# Side-chain replacements in a nanobody against a Dabb family protein

The target is a Dabb family protein from Burkholderiaceae.

Target sequence: MYLHIVMMAFNKEISPSLRTQFEKWFQNTARDCDGVERFDFVDNQSRTSASYSHALVSVFSSKQALDAYRASAAHSKMMAELGYYIKEIAVLDTDLEQHCRL

Starting nanobody, numbered sequentially along the chain: QVQLVESGGGSVQAGGSLRLSCAASGYISSKAAMAWFRQAPGKGDERVAVINRSNSDANYADSVKGRFTISQDNAKNTVYLQMNSLKPEDTALYYCASYELLPSGKIEHNWGQGTQVTVSS

The two are predicted to dock like this:
Amino acid sequence: MYLHIVMMAFNKEISPSLRTQFEKWFQNTARDCDGVERFDFVDNQSRTSASYSHALVSVFSSKQALDAYRASAAHSKMMAELGYYIKEIAVLDTDLEQHCRL
Amino acid sequence: QVQLVESGGGSVQAGGSLRLSCAASGYISSKAAMAWFRQAPGKGDERVAVINRSNSDANYADSVKGRFTISQDNAKNTVYLQMNSLKPEDTALYYCASYELLPSGKIEHNWGQGTQVTVSS
């Protein structure tokens, strides 16, 4: 399982209707890609979030599935639609199977 | 550092056509997206069309599908909007924008000043 988290800062307030449009774009992208185990657009409820108000939290079956997703037409379309609204992102990619259990 | 300058606006009767141009002064990455937006009087902005510069994939607002076509000429650093079968409700200020994800994680945005399109009945 391969974790892909994208923290997002937007260049304006996100209205409820715009948030719904973002969710539609994310859902369409997830449907068009293989090996997607989780693909969630979430609010950041932390007080220590800097300007990162939202995140994509995703889990892929493998690194190859993540690489295919990034190279996909669905991803390119999503970036073209969403990129207008985004000021900045920060990305965490990590192999969940390498983590030490506590 | 990139300036976008629109041209080709004007007045036309319903059913007519116009071709808008957006010329970039300076470097725009092949990884950038470029888009046409419009702002009608008393209304918010609408994204009309977007093109991915790397592969020329385009997407359109439902209100213009089948009537408008976005295209690019990378040698001239220019993006076009061909507008056919124009309707009075297409009357708006049309402007172009570019945006690109940088290695830093920031999205770089540039906007033009716009060109007026007026469609009379």
């Amino acid at each position: 399982m391969y974790l892909h988290i994208v923290m997002m800062a937007f260049n304006k307030e996100i209205s409820p209707s715009l948030r719904t449009q973002f969710e539609k774009w994310f859902q369409n992208t997830a449907r068009d890609c293989d090996g997607v185990e989780r693909f969630d657009f979430v609010d950041n409820q932390s007080r220590t979030s800097a300007s990162y108000s939202h995140a994509l939290v995703s889990v892929f079956s493998s690194k190859q599935a993540l690489d295919a997703y990034r190279a996909s037409a669905a991803h390119s379309k999503m970036m073209a639609e969403l990129g207008y609204y985004i000021k900045e992102i920060a990305v965490l990619d990590t192999d969940l199977e390498q983590h030490c259990r506590l | 550092q990139v300036q976008l300058v629109e041209s080709g606006g004007g007045s036309v009767q319903a059913g007519g056509s116009l071709r808008l141009s957006c010329a970039a002064s300076g470097y725009i990455s092949s990884k950038a997206a470029m888009a046409w937006f419009r702002q009608a009087p008393g209304k918010g902005d609408e994204r009309v069309a977007v093109i991915n510069r790397s592969n020329s994939d385009a997407n359109y607002a439902d209100s213009v599908k089948g009537r408008f076509t976005i295209s690019q000429d990378n040698a001239k650093n220019t993006v076009y909007l061909q507008m056919n079968s124009l309707k009075p409700e297409d009357t708006a200020l049309y402007y172009c924008a570019s945006y690109e994800l940088l290695p830093s994680g920031k999205i770089e945005h540039n906007w033009g000043q716009g060109t007026q399109v007026t469609v009379s009945s």

All structures and binding effects described here are computed predictions, and none has been measured.

## CDR3 and CDR2 along the target's helices and strand

The first mutant combines p.Tyr99Phe, p.Leu101Ile and p.Lys106Arg in CDR3. In the parent, the best design so far, Tyr99 hydrogen-bonds to the backbone of target Ala80 and lies against Ala80, Gly83 and Tyr84, while Leu101 touches target Ile89 and Lys106 touches target Glu88. The mutant ranks far lower and cannot be placed reliably on the target. Phenylalanine lacks the hydrogen-bonding hydroxyl, which may matter, but the three replacements cannot be separated.

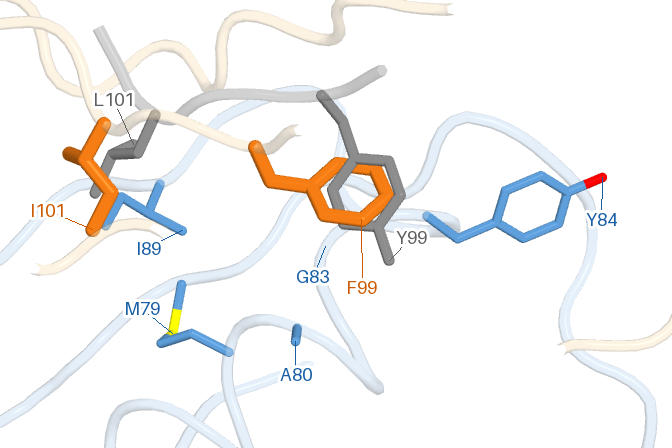
The replacements p.Tyr99Phe and p.Leu101Ile near target Ala80, Gly83, Tyr84 and Ile89, with old side chains gray, new ones orange and target residues blue. Only one of the repeated predictions is pictured each time, with dashes for its possible hydrogen bonds; the text follows the consensus of the predictions, so the two can differ.

Next come p.Asn52Arg, p.Leu101Glu and p.Ile107Leu. Asn52, in CDR2, hydrogen-bonds to target Ser76, and Leu101 meets target Ile89. Ile107 rests on target Ile86 and Lys87 and forms a backbone hydrogen bond with the latter. This combination also ranks far lower, with no dependable binding mode. A carboxylate beside the hydrophobic Ile89 is one plausible cause.

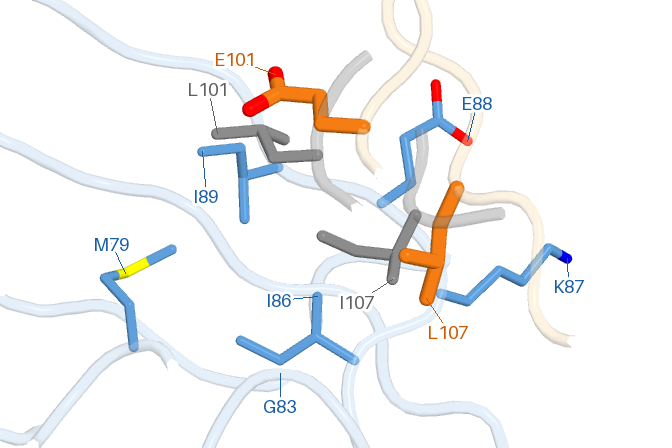
The replacements p.Leu101Glu and p.Ile107Leu, overlaid on the parent's pose near target Ile86, Lys87 and Ile89.

The pair p.Asn59Glu and p.His109Val alters both loops. Asn59 contacts target Lys77, whereas His109 leans on target Tyr84 and hydrogen-bonds to the backbone of target Ile86. The rank falls far below the parent's, and the complex is uncertain. Valine has neither a ring nor a polar group, so it probably cannot stand in for histidine, although Glu59 may contribute.

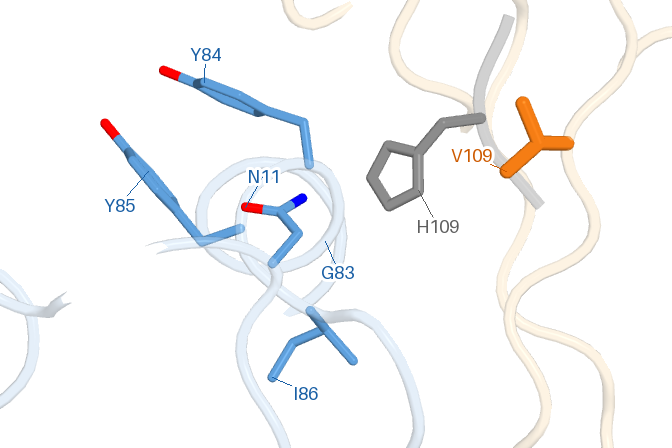
The replacement p.His109Val near target Tyr84 and Ile86.

With p.Asn59Val and p.Gly105Ser, the affected contacts are those of Asn59 with target Lys77 and the backbone hydrogen bond from Gly105 to target Ile89. The result ranks far lower and yields no trustworthy arrangement. Valine may suit the charged lysine poorly, or the loop may need the backbone freedom of glycine.

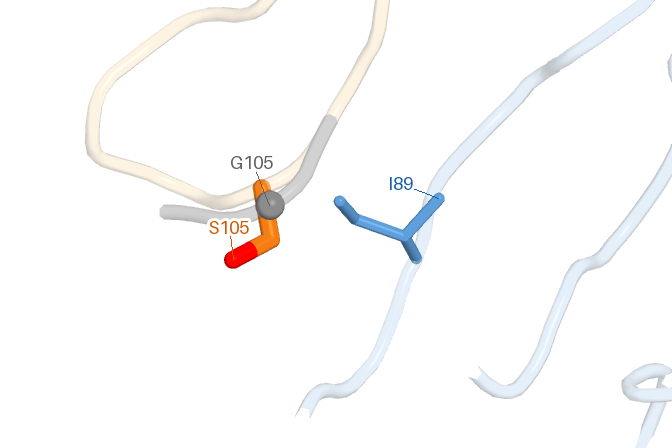
The replacement p.Gly105Ser beside target Ile89.

On its own, p.His109Tyr replaces the ring that meets target Tyr84 and the Ile86 backbone. It ranks far lower, leaving the nanobody's placement unresolved. Aromatic character is evidently not enough. Together with the valine mutant, this suggests that the site depends on the size and hydrogen-bonding geometry of histidine.

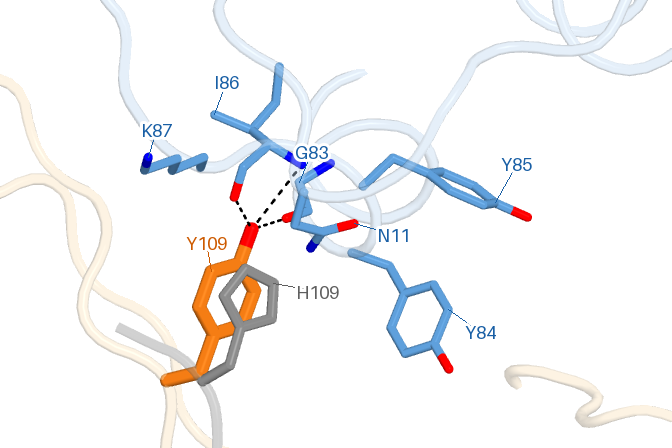
The replacement p.His109Tyr near target Tyr84, Ile86 and Lys87.

Another mutant pairs p.Tyr99Trp, at the contact with target Ala80, Gly83 and Tyr84, with p.Ile107Val, at the contact with target Ile86 and Lys87. It ranks higher and becomes the parent. Both residues keep their predecessors' partners and hydrogen bonds, so the contacts alone do not explain the gain. The broader indole may cover the helix better, and valine retains the β-branching that favors an extended backbone, but neither can be credited alone.

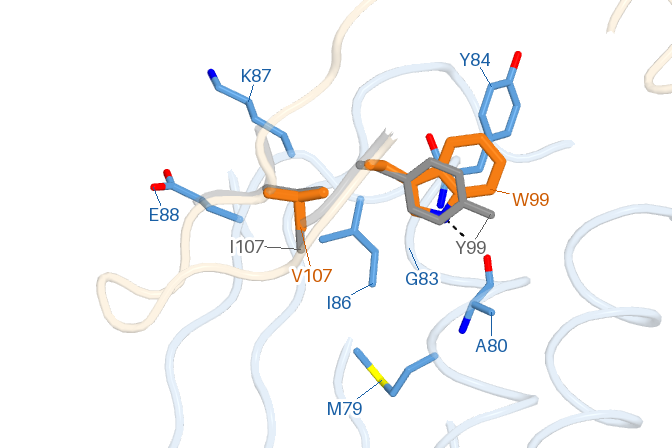
The replacements p.Tyr99Trp and p.Ile107Val near target Ala80, Gly83, Tyr84, Ile86 and Lys87.

## The patch around target Met79 and Ile89

The replacements p.Asn52Gly, p.Leu101Ile and p.Gly105Ala are made together. In this parent, Asn52 bonds to target Ser76, Leu101 touches target Met79 and Ile89, and Gly105 pairs with the Ile89 backbone. The mutant ranks far lower. Gly52 makes no lasting contact, while Ile101 and Ala105 preserve the old interactions and Ala105 adds a contact with Ile89. Binder His109 trades the target's Ile86 backbone for those of Gly83 and Tyr84, and binder Arg47 reaches target Trp25. The lost Ser76 bond and an apparent shift of the interface could both be responsible.

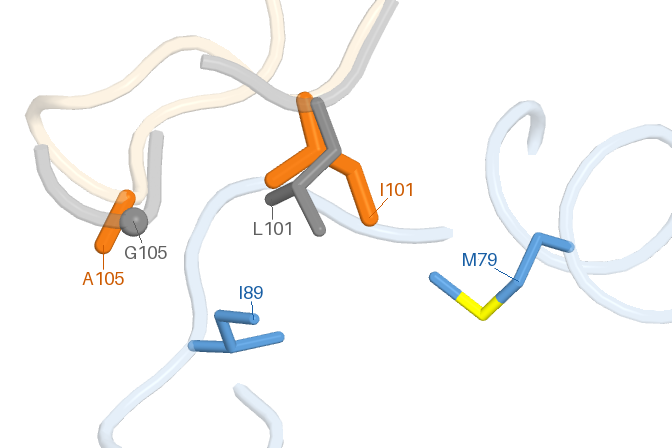
The replacements p.Leu101Ile and p.Gly105Ala near target Met79 and Ile89.

The single replacement p.Leu101Phe changes the side chain lying against target Met79 and Ile89. It ranks higher and is carried forward. Phe101 keeps both contacts and extends to target Gly83 and Ile86. Its large, flat ring probably fills this nonpolar patch between helix and strand more completely.

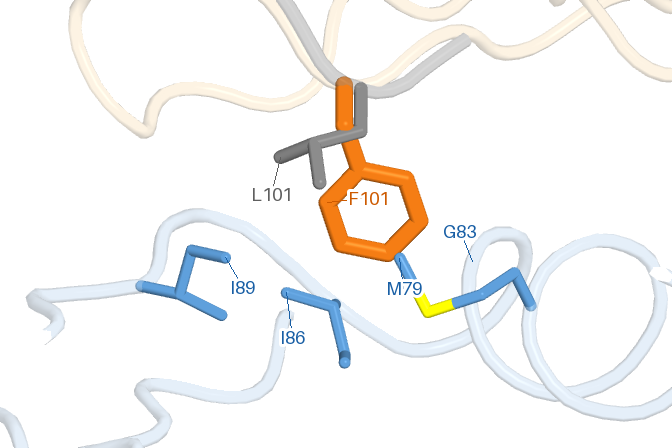
The replacement p.Leu101Phe among target Met79, Gly83, Ile86 and Ile89.

## The helix face from target Ser76 to Tyr84

In p.Met34Val with p.Asn55Asp, the CDR1 methionine has no persistent contact with the target, and the CDR2 asparagine only grazes target Ser76. The mutant ranks level with the parent, which is retained. Neither new residue engages the target consistently, though binder Asp57 gains a salt bridge to target Lys77. An added ion pair thus need not improve predicted binding.

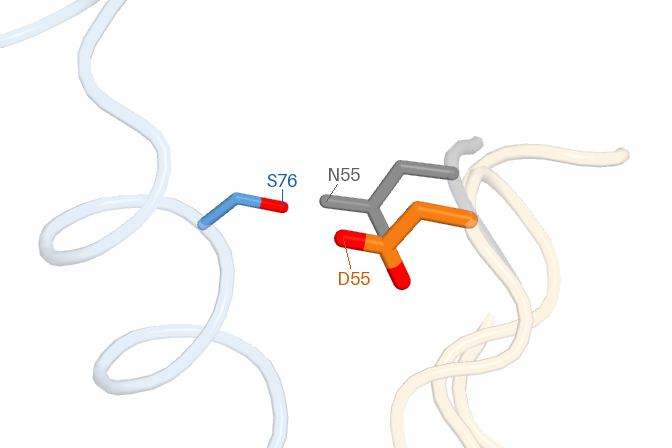
The replacement p.Asn55Asp near target Ser76.

The replacement p.Val50Ala shortens a CDR2 side chain that lightly brushes target Ala80 and Glu81. It ranks lower. Ala50 has no regular contact with the helix, which suggests that valine usefully fills space there or supports neighboring binder residues.

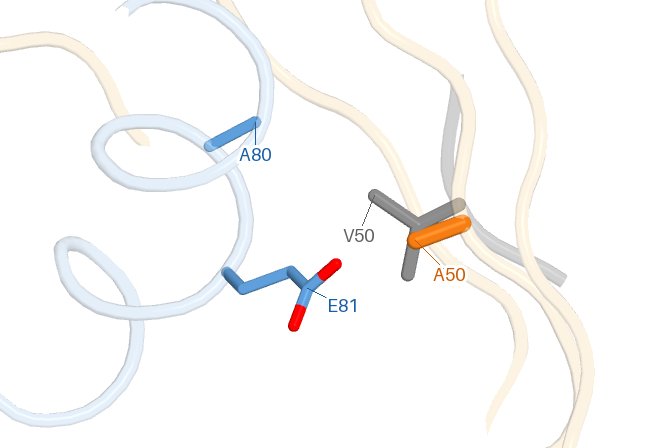
The replacement p.Val50Ala near target Ala80 and Glu81.

The pair p.Trp99Tyr and p.Val107Leu acts where Trp99 meets target Ala80, Gly83 and Tyr84 and Val107 meets target Ile86 and Lys87. A far lower rank follows, without a credible complex. Tyrosine was compatible with the starting interface, so suspicion falls more on leucine, which lacks β-branching. The effect of losing tryptophan remains mixed in.

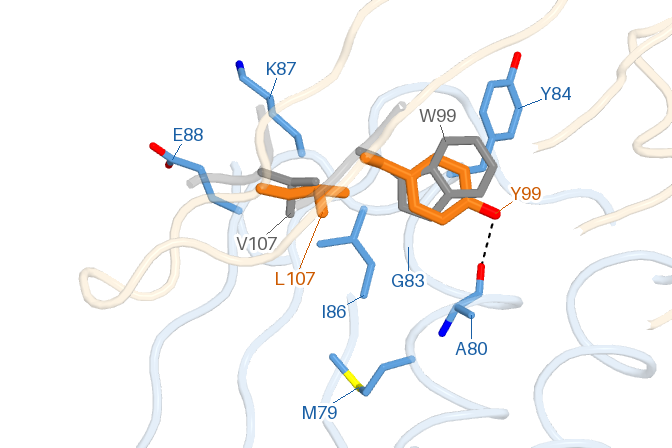
The replacements p.Trp99Tyr and p.Val107Leu near target Ala80, Tyr84, Ile86 and Lys87.

A further mutant carries p.Ala33Val, p.Asn55Asp and p.Asn59Asp. Ala33, in CDR1, touches target Ala80, Asn55 skims target Ser76, and Asn59 now hydrogen-bonds to target Lys77 and Glu81. The mutant ranks higher, and all three replacements enter the parent. Val33 and Asp55 keep the same contacts, while Trp99 stops resting against Ala80 but retains its hydrogen bond. Asp59 and Asp57 both form salt bridges to Lys77, although Asp59 also lies near the like-charged Glu81. Since Asp55 and the Asp57 bridge appeared earlier without benefit, the gain more likely comes from Asp59, the bulkier Val33, or both.

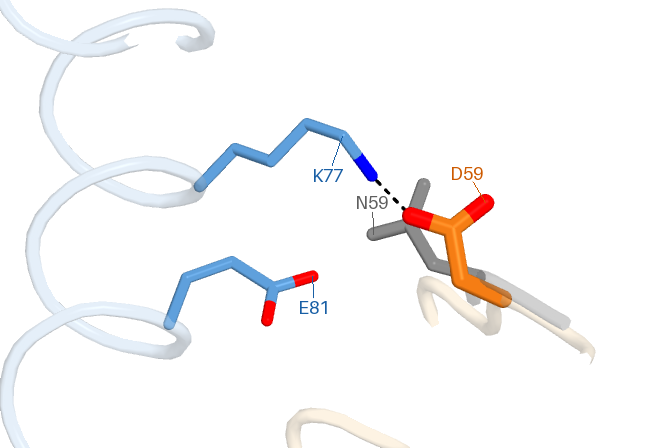
The replacement p.Asn59Asp between target Lys77 and Glu81.

## CDR3 at the strand edge and the end of the helix

The replacement p.Gly105Ile adds a branched side chain where the binder's backbone bonds to target Ile89. The mutant ranks far lower, and its docking is indeterminate. Isoleucine restricts backbone angles and may prevent a loop conformation that glycine adopts easily.

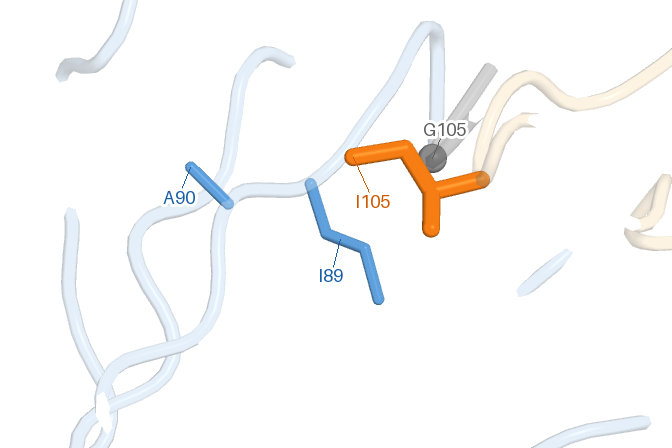
The replacement p.Gly105Ile near target Ile89 and Ala90.

The set p.Val33Ala, p.Trp99Tyr and p.Val107Leu alters the contact of Val33 with target Ala80, those of Trp99 with the Ala80 backbone, Gly83 and Tyr84, and those of Val107 with target Ile86 and Lys87. It ranks far lower, and no convincing geometry emerges. Ala33 and Tyr99 were both in the starting design, so Leu107 is again the likeliest cause, though it is never tested alone.

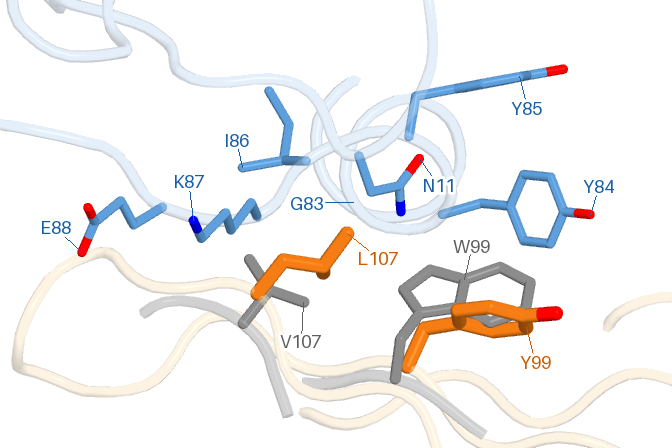
The replacements p.Val107Leu and p.Trp99Tyr, overlaid on the parent's pose near target Gly83, Tyr84, Ile86 and Lys87.

In p.Trp99Gln with p.Lys106Arg, the outgoing tryptophan bonds to the backbone of target Ala80 and covers Gly83 and Tyr84, and the outgoing lysine touches target Glu88. This pair ranks far lower. Yet Gln99 keeps those contacts and adds a bond to the target's Met79 backbone, Arg106 still meets Glu88, and the backbones of binder Val33 and Ala35 now bond to Tyr84. Extra hydrogen bonds apparently cannot replace a broad aromatic surface, although arginine may share the cost.

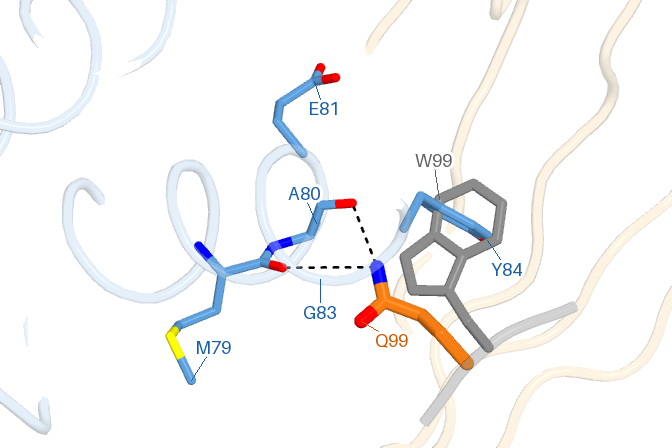
The replacement p.Trp99Gln near target Met79, Ala80, Gly83 and Tyr84.

The replacement p.Gly105Trp puts a large ring on the residue paired with the backbone of target Ile89. It ranks lower. The backbone bond survives, Trp105 lies against Ile89, and binder His109 gains a hydrogen bond to target Asn11. Because tryptophan is accommodated better than isoleucine, bulk alone is an unlikely explanation. Added contact may instead partly offset a backbone preference for glycine.

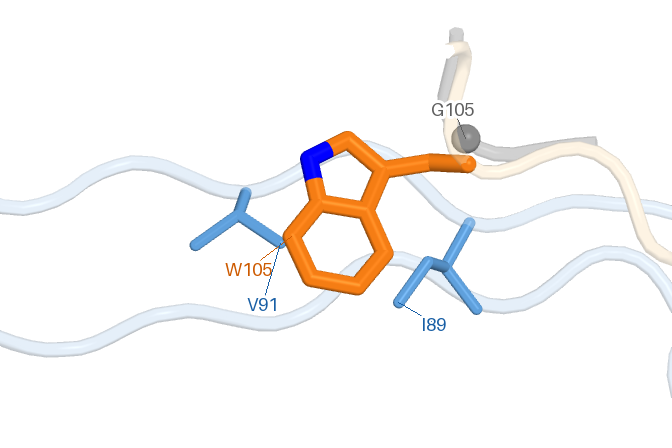
The replacement p.Gly105Trp near target Ile89 and Val91.

## The interface as a whole

The best design carries p.Ala33Val, p.Asn55Asp, p.Asn59Asp, p.Tyr99Trp, p.Leu101Phe and p.Ile107Val. It ranks far higher than the starting nanobody, and its interface is predicted with confidence.

Its sequence is: QVQLVESGGGSVQAGGSLRLSCAASGYISSKAVMAWFRQAPGKGDERVAVINRSDSDADYADSVKGRFTISQDNAKNTVYLQMNSLKPEDTALYYCASWEFLPSGKVEHNWGQGTQVTVSS

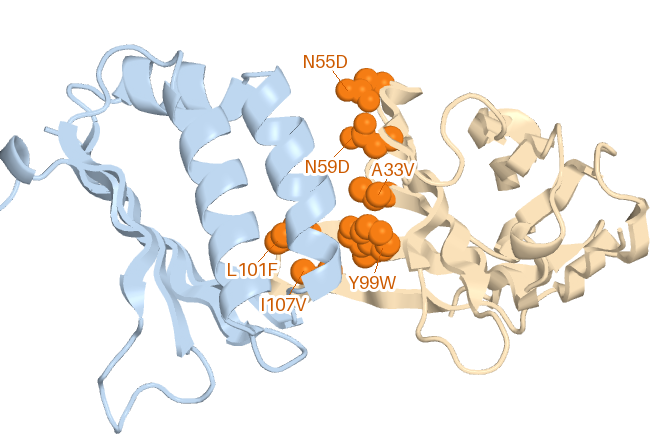
The whole final complex, with the target pale blue, the binder pale orange and side chains that differ from the start as orange spheres.

The predictions favor aromatic coverage of the target's helix and adjoining nonpolar patch. Binder Trp99 covers target Gly83 and Tyr84 while bonding to the Ala80 backbone, and Phe101 spans target Met79, Gly83, Ile86 and Ile89. Framework Phe37 and Trp111 help enclose Tyr84, as does His109, which also bonds to the target's Ile86 backbone. Along the strand, the favored residues are glycine at binder position 105 and a small β-branched residue at 107, paired through their backbones with target Ile89 and Lys87.

Further along the helix, the preferred design offers Asp57 and Asp59 to target Lys77, Arg47 to target Glu81 and Asn52 to target Ser76, with valines at 33 and 50 near target Ala80. The predictions argue against adding a side chain at 105, exchanging His109 or shrinking Val50. Less certainly, because these changes come only in combinations, they also disfavor leucine at 107, a charge at 101 and loss of the ring at 99.